# Antibody substitutions against a Mesorhizobium chagasin domain protein

The target is the proteinase inhibitor I42 chagasin domain-containing protein from Mesorhizobium.

Target sequence: MANERATMNFQPAIGEQIVVELPATPGAGVVWSVPPAPAGCTITQIESKPDDTGIGGTTLQRFTVSCGKPGQIQLRFELKRPWEDIVRAVQPVTIDVK

Starting antibody Fv, with heavy (HC) and light (LC) chains each numbered sequentially: VH: EVQLVESGGGLIQPGGSLRLSCVVSGFTLSKNFMSWIRQAPGKGLEWVSVINLDGEIFYADSVKGRFTISRDSSQNTLYLQMNSLRAEDTAVYYCARDDSGFDAWGQGTLVTVSS VL: DIQMTQSPSPLSASVGDRVTITCQASQDVYILFNWYQQKPGKAPKLLIHDASSLQAGVPSRFSGSGSGTDFTFTISSLQPEDIATYYCQQVFYGSFTFGGGTKVEIK

The predicted pose of the binder on its target:
């Protein structure tokens, strides 16, 4: 399981939007893929922003997630070139909706 | 069978302009990420610019606003228009294909910027 | 800007020696990391991509390892034709930064 990052954890209320921000380099073609939304959840990629915390040349890909039912949701974002099968990193995300 | 041939280098005064060309064969230029990389004499490698599959373009900060990458897919030719040249732009300029790394390179063309 | 620290430079070794070159990125670049060989007067040649994947046609004495910030390139048994300068490169951040290079010489 090379390149699996430490899990990000969120504890939103029902219907509360969280934002997952992940650094990417579109110029190299390497971006985070959006996982399929689980039933009861909406995942939307929104406009990226400059990476203020990183060294120049990166952007932060941004994904909003909101879920309408309580429970635990596990998502896995994958870093890859979209036309290639190779997954270069995985970002696990756990959402514990109250 | 894969070949990349750069041309257009030469001696130019500071503030001048040059256009570099890279003619490719053995692959389709518009179906590959294409970059320019430069190397000052006796120095290391520096990435300059990329044009990706969708035609999106990115530049190194050191050349942004002065250099323009473009391509002509009908001629299988990549270009680098270099304006407002400075002494620190003196280098051998390579074009390269990016397919999980710069896996094919030309032999380079020398640009010398000197008074 | 991301800093890439490549060491040693230069490096002298004997034919048959195991040669190790290291490269450290100032930020996490995952496995988006490549190694190149450049002989005098020639363009660089890609040897290793994605930290450890050997490019087709590259001899098996070359290998790479690492992830995150610390990367290692190894020549298991140095050959005379391996005299060259070796460059690491990160390809996660948009500067696509190369290391400063390691010139490998035969004693």
């Amino acid at each position: 399981m090379a390149n699996e990052r430490a899990t990000m954890n969120f504890q939103p209320a029902i219907g509360e939007q969280i934002v997952v921000e992940l650094p990417a380099t579109p110029g190299a073609g390497v971006v985070w893929s959006v996982p399929p939304a689980p039933a009861g959840c909406t995942i939307t990629q929104i406009e990226s922003k400059p990476d203020d915390t990183g060294i120049g040349g990166t952007t932060l890909q941004r994904f909003t997630v909101s879920c309408g039912k309580p429970g635990q949701i596990q998502l896995r974002f994958e870093l890859k070139r979209p036309w290639e099968d190779i997954v270069r990193a995985v970002q696990p995300v756990t959402i514990d909706v109250k | 069978e894969v070949q990349l041939v750069e041309s257009g280098g030469g001696l130019i005064q500071p503030g001048g302009s040059l256009r570099l060309s890279c003619v490719v064969s053995g692959f389709t230029l518009s179906k590959n990420f294409m970059s320019w990389i430069r190397q000052a004499p006796g120095k290391g490698l520096e990435w300059v610019s990329v044009i990706n599959l969708d035609g999106e373009i990115f530049y190194a900060d050191s050349v942004k606003g002065r250099f323009t990458i473009s391509r002509d897919s009908s001629q299988n030719t990549l270009y680098l228009q270099m304006n407002s040249l400075r002494a620190e732009d003196t280098a051998v300029y390579y074009c390269a294909r990016d397919d999980s790394g710069f896996d094919a390179w030309g032999q380079g063309t020398l640009v010398t910027v000197s008074s | 800007d991301i800093q890439m620290t490549q060491s040693p430079s230069p490096l002298s070794a004997s034919v048959g020696d195991r040669v190790t070159i290291t490269c450290q990125a100032s930020q996490d670049v995952y496995i988006l990391f490549n190694w190149y060989q450049q002989k005098p007067g020639k363009a660089p040649k890609l040897l290793i991509h994605d930290a450890s994947s050997l490019q087709a046609g590259v001899p098996s004495r070359f290998s790479g390892s690492g992830s995150g910030t610390d990367f290692t390139f190894t020549i298991s048994s140095l050959q005379p034709e391996d005299i060259a300068t070796y460059y690491c490169q990160q390809v996660f951040y948009g500067s696509f930064t190369f290391g400063g290079g390691t010139k490998v010489e035969i004693k």

Every structure and outcome here reflects a computer model's view of the interface, not a laboratory measurement.

## LC I31F and D50F

LC Ile31 rests against target Arg88, and LC Asp50 forms a salt bridge with it. Do I31F and D50F compromise recognition of the target?

Prediction: Yes, recognition is compromised. The variant has no reliable placement, so its contacts are unknown. Removing Arg88's charge partner and crowding it with rings are both plausible causes. The starting design remains the parent, the reference until a variant improves on it.

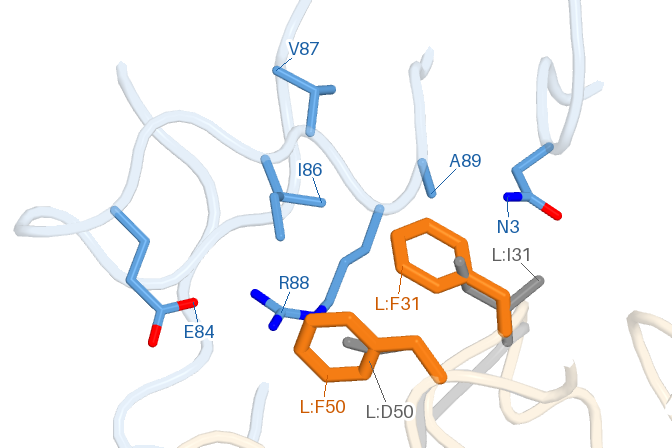
LC I31F and D50F overlaid on the parent's pose near target Glu84, Ile86 and Arg88, with old side chains gray, new ones orange and target residues blue. Here and below, any dashes link polar atoms that lie close in one sampled model; the text goes by what most predictions agree on, which may be fewer bonds.

## LC V91G, Y93F and G94V

In LC CDR3, Val91 grazes target Ala28, Tyr93 contacts Thr58, and Gly94 brushes Thr25, Gly57 and Thr58. Do V91G, Y93F and G94V make the antibody stickier?

Prediction: Yes, stickier. Val94 covers target Gly27 and Ala28, Phe93 meets Ile55, and Gly91 makes only slight contact. HC Ser100 also gains hydrogen bonds to target Glu84 and Arg88. Better nonpolar packing probably helps, though no single substitution can be credited. This variant becomes the parent.

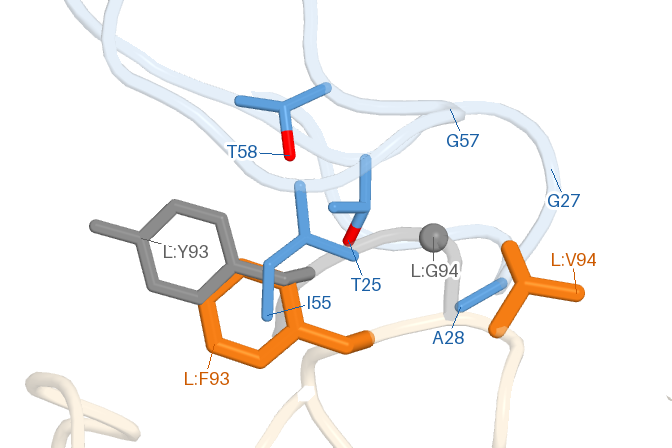
LC G94V and Y93F near target Gly27, Ala28, Ile55 and Thr58.

## HC D99Y

HC Asp99, in CDR3, lies near the similarly charged target Glu84. Which binds more tightly, the D99Y variant or the parent?

Prediction: The variant, by a wide margin. Tyr99 lies against target Trp83 and Glu84 and hydrogen bonds to the Trp83 backbone. Trading repulsion for aromatic packing likely explains the gain, even though HC Asp98 now sits near Glu84. D99Y is carried forward.

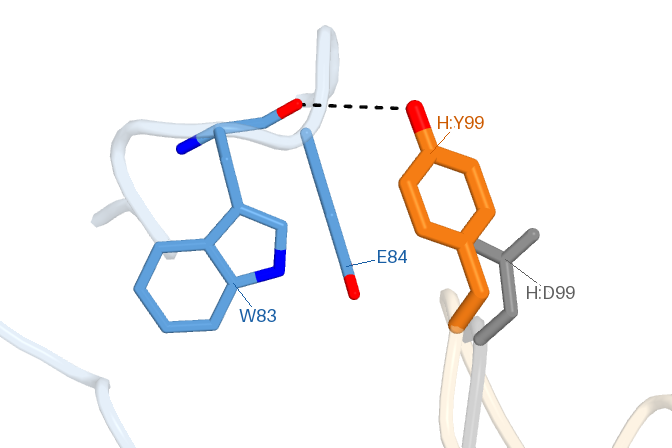
HC D99Y beside target Trp83 and Glu84.

## HC L53M with LC Q27N and I31T

HC Leu53 touches target Trp83, LC Gln27 touches Ile55, and LC Ile31 touches Arg88. With L53M, Q27N and I31T, does binding drop?

Prediction: Yes, it drops. Met53 and Asn27 keep their partners, but Thr31 only skims target Met1 and Arg88. The LC Asp28 salt bridge to target Arg5 and HC Tyr99's hydrogen bond also disappear. Thinner packing at LC 31 may contribute. The parent stays.

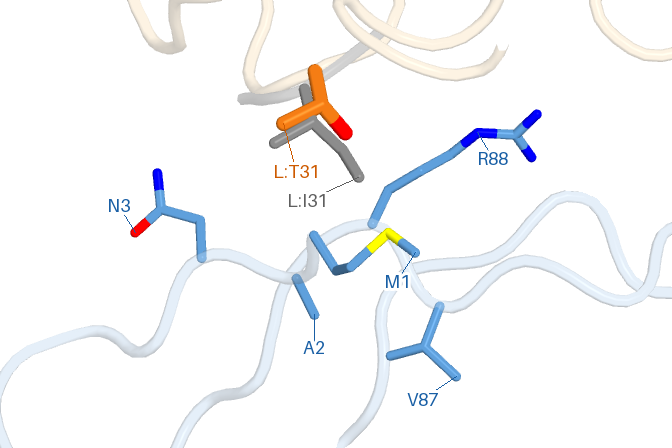
LC I31T near target Met1 and Arg88.

## HC F33V and D98S with LC D50S

HC Phe33 covers target Ala28, Gly29 and Trp83. HC Asp98 pairs with target Arg81, while LC Asp50 pairs with Arg88 and touches Ile86. Is binding up, down or flat after F33V, D98S and D50S?

Prediction: Sharply down. No dependable complex emerges. Stripping the charge partners from both arginines while shrinking a large hydrophobic residue probably removes too much support. The parent stays.

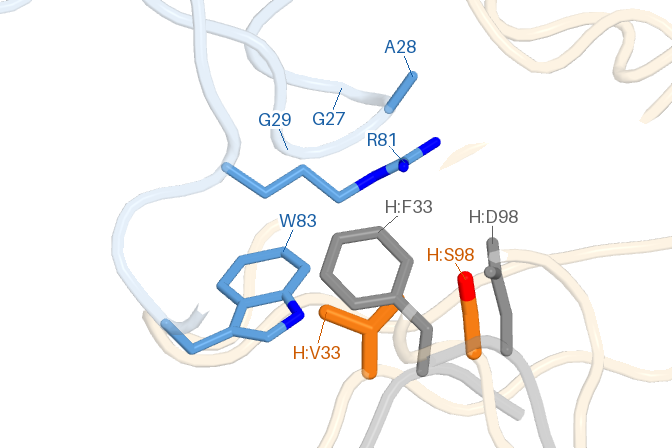
HC F33V and D98S near target Ala28, Arg81 and Trp83.

## LC D28M, Y30D and F93V

LC Asp28 pairs with target Arg5, Tyr30 lies against Arg5, Trp32, Leu79 and Ala89, and Phe93 contacts Ile55. Do D28M, Y30D and F93V compromise recognition?

Prediction: Yes, severely. The antibody shifts position: Met28 grazes target Ile55, Val93 moves to Gly57, and Asp30 finds no lasting partner. A small acid seems a poor substitute for a ring on this largely nonpolar patch, though the lost salt bridge may matter too. The parent stays.

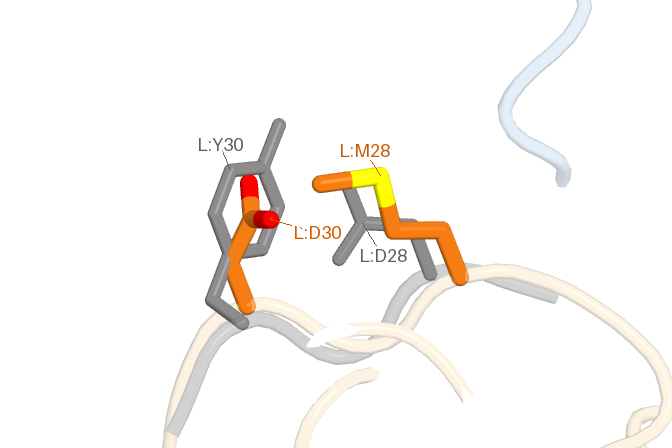
LC Y30D and D28M, with the parent overlaid on the new pose and no target residue close enough to draw.

## HC L29F and S100D with LC V94I

HC Leu29 has no stable target contact, HC Ser100 hydrogen bonds to target Glu84 and Arg88, and LC Val94 covers Gly27 and Ala28. Do L29F, S100D and V94I make the antibody stickier?

Prediction: No, far less sticky. Phe29 remains uninvolved, and Ile94 adds contact with target Gly56. Asp100 gains a salt bridge to Arg88 but brings negative charge beside Glu84, and HC Tyr99 loses Trp83. Repulsion and lost packing may outweigh the additions. The parent stays.

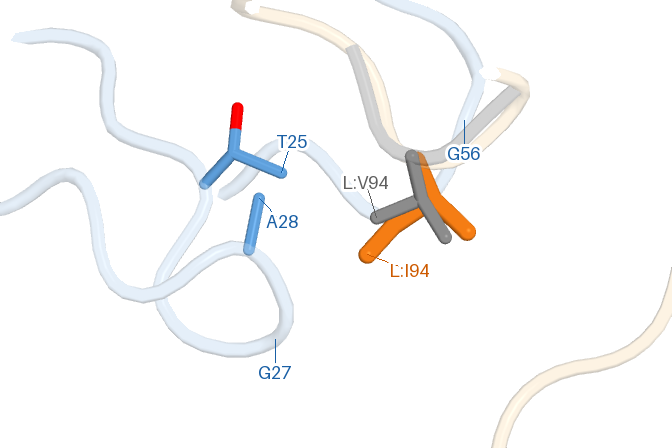
LC V94I near target Gly27, Ala28 and Gly56.

## HC S100P with LC F92I

HC Ser100 hydrogen bonds to target Glu84 and Arg88. LC Phe92 lies over target Ala24, Thr25 and Val30, its backbone bonding to Thr25. Which binds more tightly, the S100P and F92I variant or the parent?

Prediction: The parent, by far. The variant cannot be placed with confidence. Proline lacks both serine's hydroxyl and a backbone NH, and isoleucine lacks a flat ring, so either change could be responsible. Neither is kept.

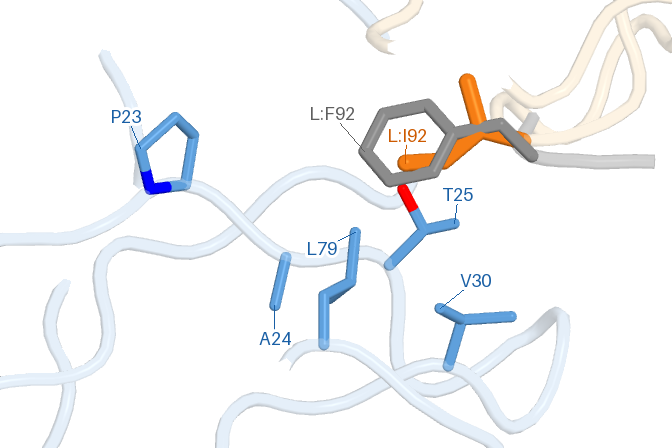
LC F92I near target Ala24, Thr25 and Val30.

## LC I31E

LC Ile31, in CDR1, leans on target Arg88. With I31E, does binding drop?

Prediction: Yes, steeply. Glu31 contacts target Asn3 instead of pairing with Arg88. LC Asp50 loses target Ile86, and HC Tyr99 loses its hydrogen bond. This lone substitution suggests that isoleucine's nonpolar fit matters more than extra negative charge near the arginine. The parent stays.

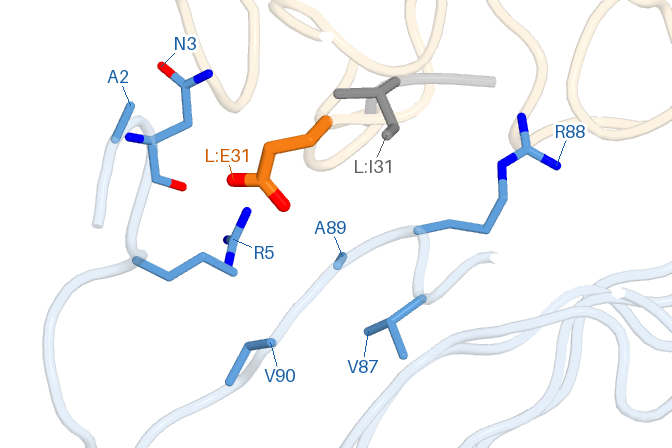
LC I31E near target Asn3 and Arg88.

## LC L32V, G91D and F92Y

LC Leu32 contacts target Val30 and Arg88, Gly91 grazes Ala28 and Val30, and Phe92 covers Ala24, Thr25 and Val30. Is binding up, down or flat after L32V, G91D and F92Y?

Prediction: Far down. Asp91 forms a salt bridge with target Arg81, but Val32 loses Val30 and Tyr92 loses Ala24. Burying an acid among nonpolar residues while loosening the packing may cost more than the bridge returns. The parent stays.

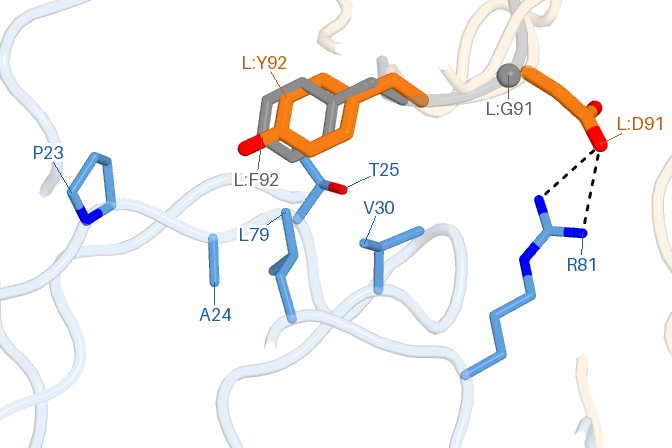
LC F92Y and G91D near target Thr25, Val30 and Arg81.

## HC L53I

HC Leu53, in CDR2, rests on target Trp83. Does L53I compromise recognition?

Prediction: No, recognition is essentially unaffected. Ile53 meets the same ring, suggesting that this position needs a nonpolar surface more than an exact shape. The parent keeps leucine.

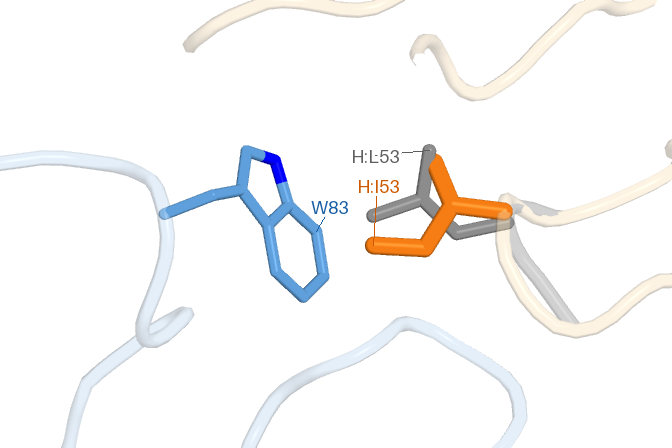
HC L53I beside target Trp83.

## HC D98S with LC F92D

HC Asp98 pairs with target Arg81 and lies near Glu84, while LC Phe92 covers Ala24, Thr25 and Val30. Do D98S and F92D make the antibody stickier?

Prediction: No, much less sticky. The variant finds no trustworthy position. Any relief from repulsion by Glu84 is probably outweighed by losing the salt bridge, placing an acid on nonpolar surface, or both. The parent stays.

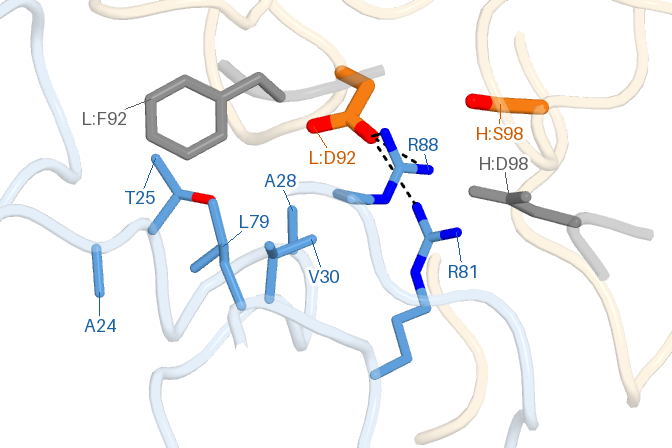
LC F92D and HC D98S near target Thr25, Val30 and Arg81.

## HC S100R with LC F92Y

HC Ser100 hydrogen bonds to target Glu84 and Arg88, and LC Phe92 covers Ala24, Thr25 and Val30. Which binds more tightly, the S100R and F92Y variant or the parent?

Prediction: The variant. Arg100 lies along target Glu84 and Ile86 and hydrogen bonds to the Glu84 backbone. Tyr92 keeps the ring's contacts and adds a hydrogen bond to the Pro23 backbone, although HC Tyr99 loses its own. Either substitution may drive the gain; tyrosine's presence here suggests that L32V or G91D caused the earlier loss. This variant becomes the parent.

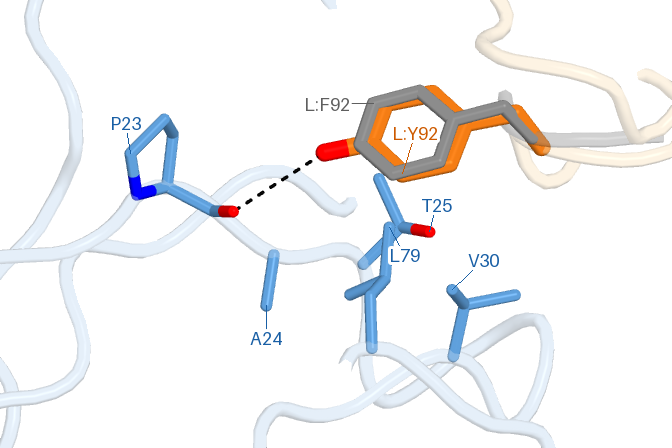
LC F92Y near target Pro23, Ala24, Thr25 and Val30.

## HC F33M and R100Y with LC Y30S

HC Phe33 covers target Ala28, Gly29 and Trp83, HC Arg100 contacts Glu84 and Ile86, and LC Tyr30 contacts Arg5, Leu79 and Ala89. With F33M, R100Y and Y30S, does binding drop?

Prediction: Yes, it drops. Met33 loses target Gly29, while Tyr100 keeps Glu84 and Ile86 and bonds to the Asp85 backbone. Ser30 trades broad packing for a hydrogen bond to the Arg88 backbone, plausibly the costliest change. The parent stays.

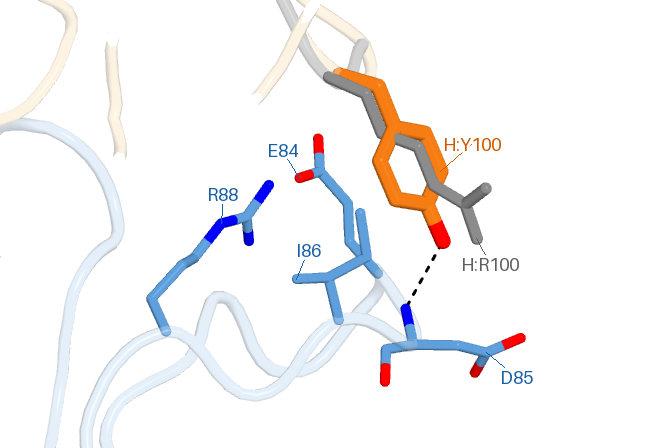
HC R100Y near target Glu84, Asp85 and Ile86.

## HC D98E and R100D

HC Asp98 pairs with target Arg81, and both it and HC Arg100 sit by Glu84. Is binding up, down or flat after D98E and R100D?

Prediction: Steeply down. No credible arrangement is found. Asp100 probably repels Glu84, as suspected with S100D, and the longer Glu98 may fit Arg81 less well. The parent stays.

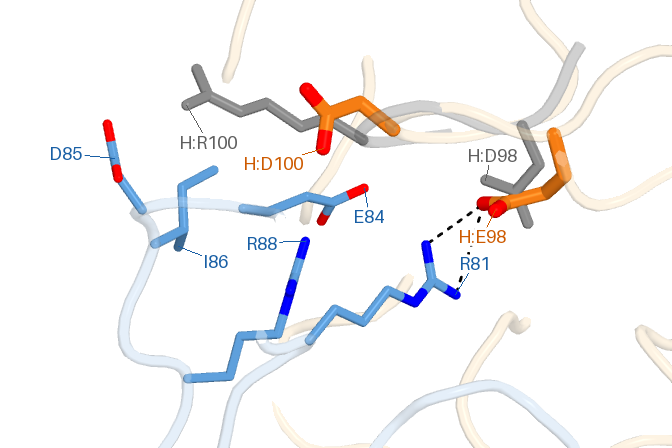
HC R100D and D98E near target Arg81 and Glu84.

## HC F33L with LC F93Y

HC Phe33 covers target Ala28, Gly29 and Trp83, and LC Phe93 contacts Thr25 and Ile55. Do F33L and F93Y compromise recognition?

Prediction: No, recognition is about the same. Leu33 retains only target Trp83, while Tyr93 touches Ile55 and Thr58. A sizeable hydrophobic residue at HC 33 and either ring at LC 93 may suffice, unless the changes offset each other. The parent stays.

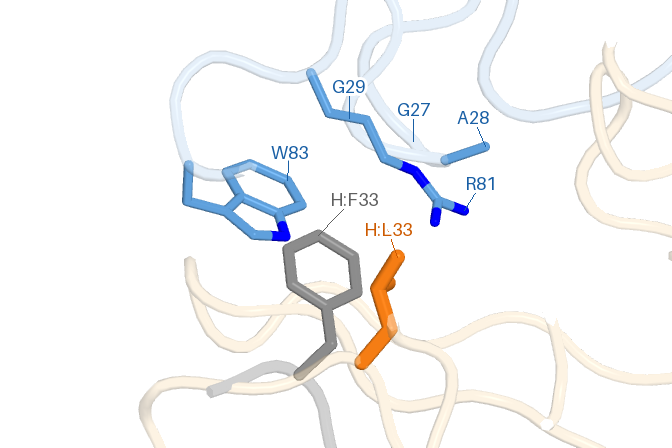
HC F33L near target Ala28, Gly29 and Trp83.

## HC F33S with LC Y92I

HC Phe33 covers target Ala28, Gly29 and Trp83. LC Tyr92 covers Ala24, Thr25 and Val30 and bonds to the Pro23 backbone. Do F33S and Y92I make the antibody stickier?

Prediction: No, far less sticky. Ser33 touches only target Trp83. Ile92 keeps Val30 and its backbone bond to Thr25 but loses Pro23 and Ala24. Removing both rings likely leaves this surface poorly covered. The parent stays.

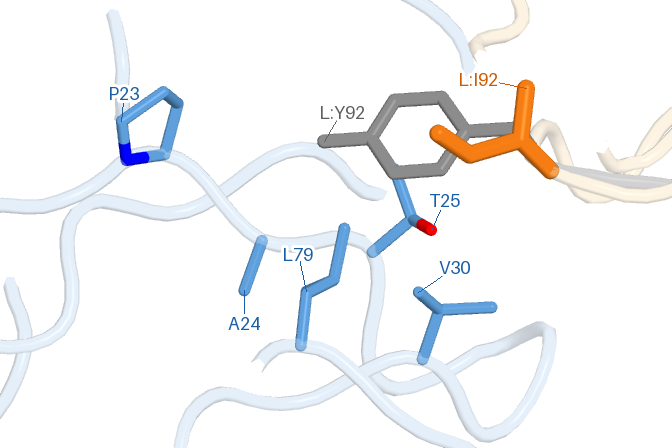
LC Y92I near target Pro23, Ala24, Thr25 and Val30.

## HC Y99I with LC I31Y and F93Q

HC Tyr99 contacts target Trp83 and Glu84, LC Ile31 contacts Met1 and Arg88, and LC Phe93 contacts Thr25 and Ile55. Which binds more tightly, the Y99I, I31Y and F93Q variant or the parent?

Prediction: The parent, by a large margin. The variant's placement is too uncertain to show a cause, though losing either ring or crowding Arg88 could contribute. None is kept.

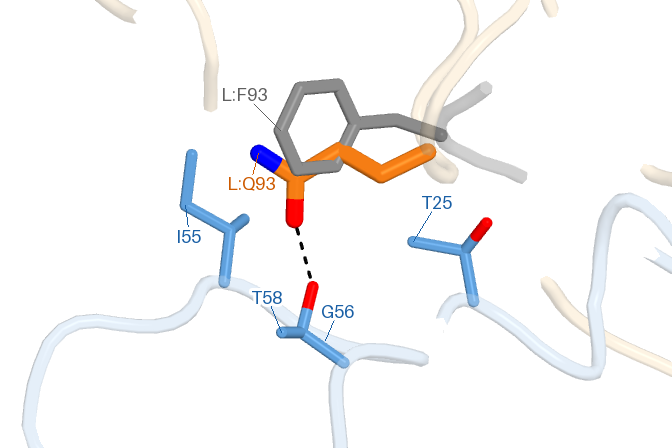
LC F93Q near target Thr25 and Ile55.

## The final design and what the target favors

The best design carries HC D99Y and S100R with LC V91G, F92Y, Y93F and G94V. Its interface is confidently modelled, and its predicted binding far exceeds that of the starting antibody.

Final sequences: VH: EVQLVESGGGLIQPGGSLRLSCVVSGFTLSKNFMSWIRQAPGKGLEWVSVINLDGEIFYADSVKGRFTISRDSSQNTLYLQMNSLRAEDTAVYYCARDYRGFDAWGQGTLVTVSS VL: DIQMTQSPSPLSASVGDRVTITCQASQDVYILFNWYQQKPGKAPKLLIHDASSLQAGVPSRFSGSGSGTDFTFTISSLQPEDIATYYCQQGYFVSFTFGGGTKVEIK

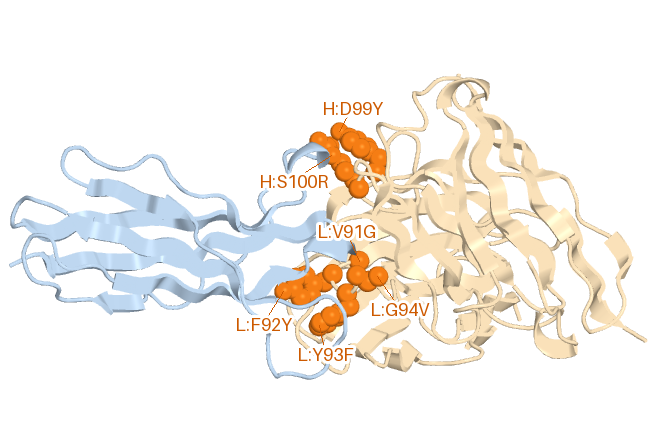
The final complex, with the target pale blue, the antibody pale orange and side chains that differ from the start as orange spheres.

The predictions favor nonpolar cover around target Trp83: tyrosine at HC 99, the clearest single gain, with leucine or isoleucine at HC 53 and phenylalanine or perhaps leucine at HC 33. They also favor rings at LC 92 over target Ala24, Thr25 and Val30, at LC 30 over Leu79 and Ala89, and at LC 93 beside Ile55. Valine at LC 94 suits target Gly27 and Ala28, and isoleucine at LC 31 suits Arg88.

Charge appears useful only when well placed. The favored design keeps aspartates at HC 98, LC 50 and LC 28, facing target Arg81, Arg88 and Arg5 respectively, and puts arginine at HC 100 beside Glu84. The predictions argue against acids at HC 99 and 100 or LC 30, 31, 91 and 92, and against replacing interface rings with small polar residues. Most of these preferences come from combined substitutions, so they are less certain than those for HC 53, HC 99 and LC 31.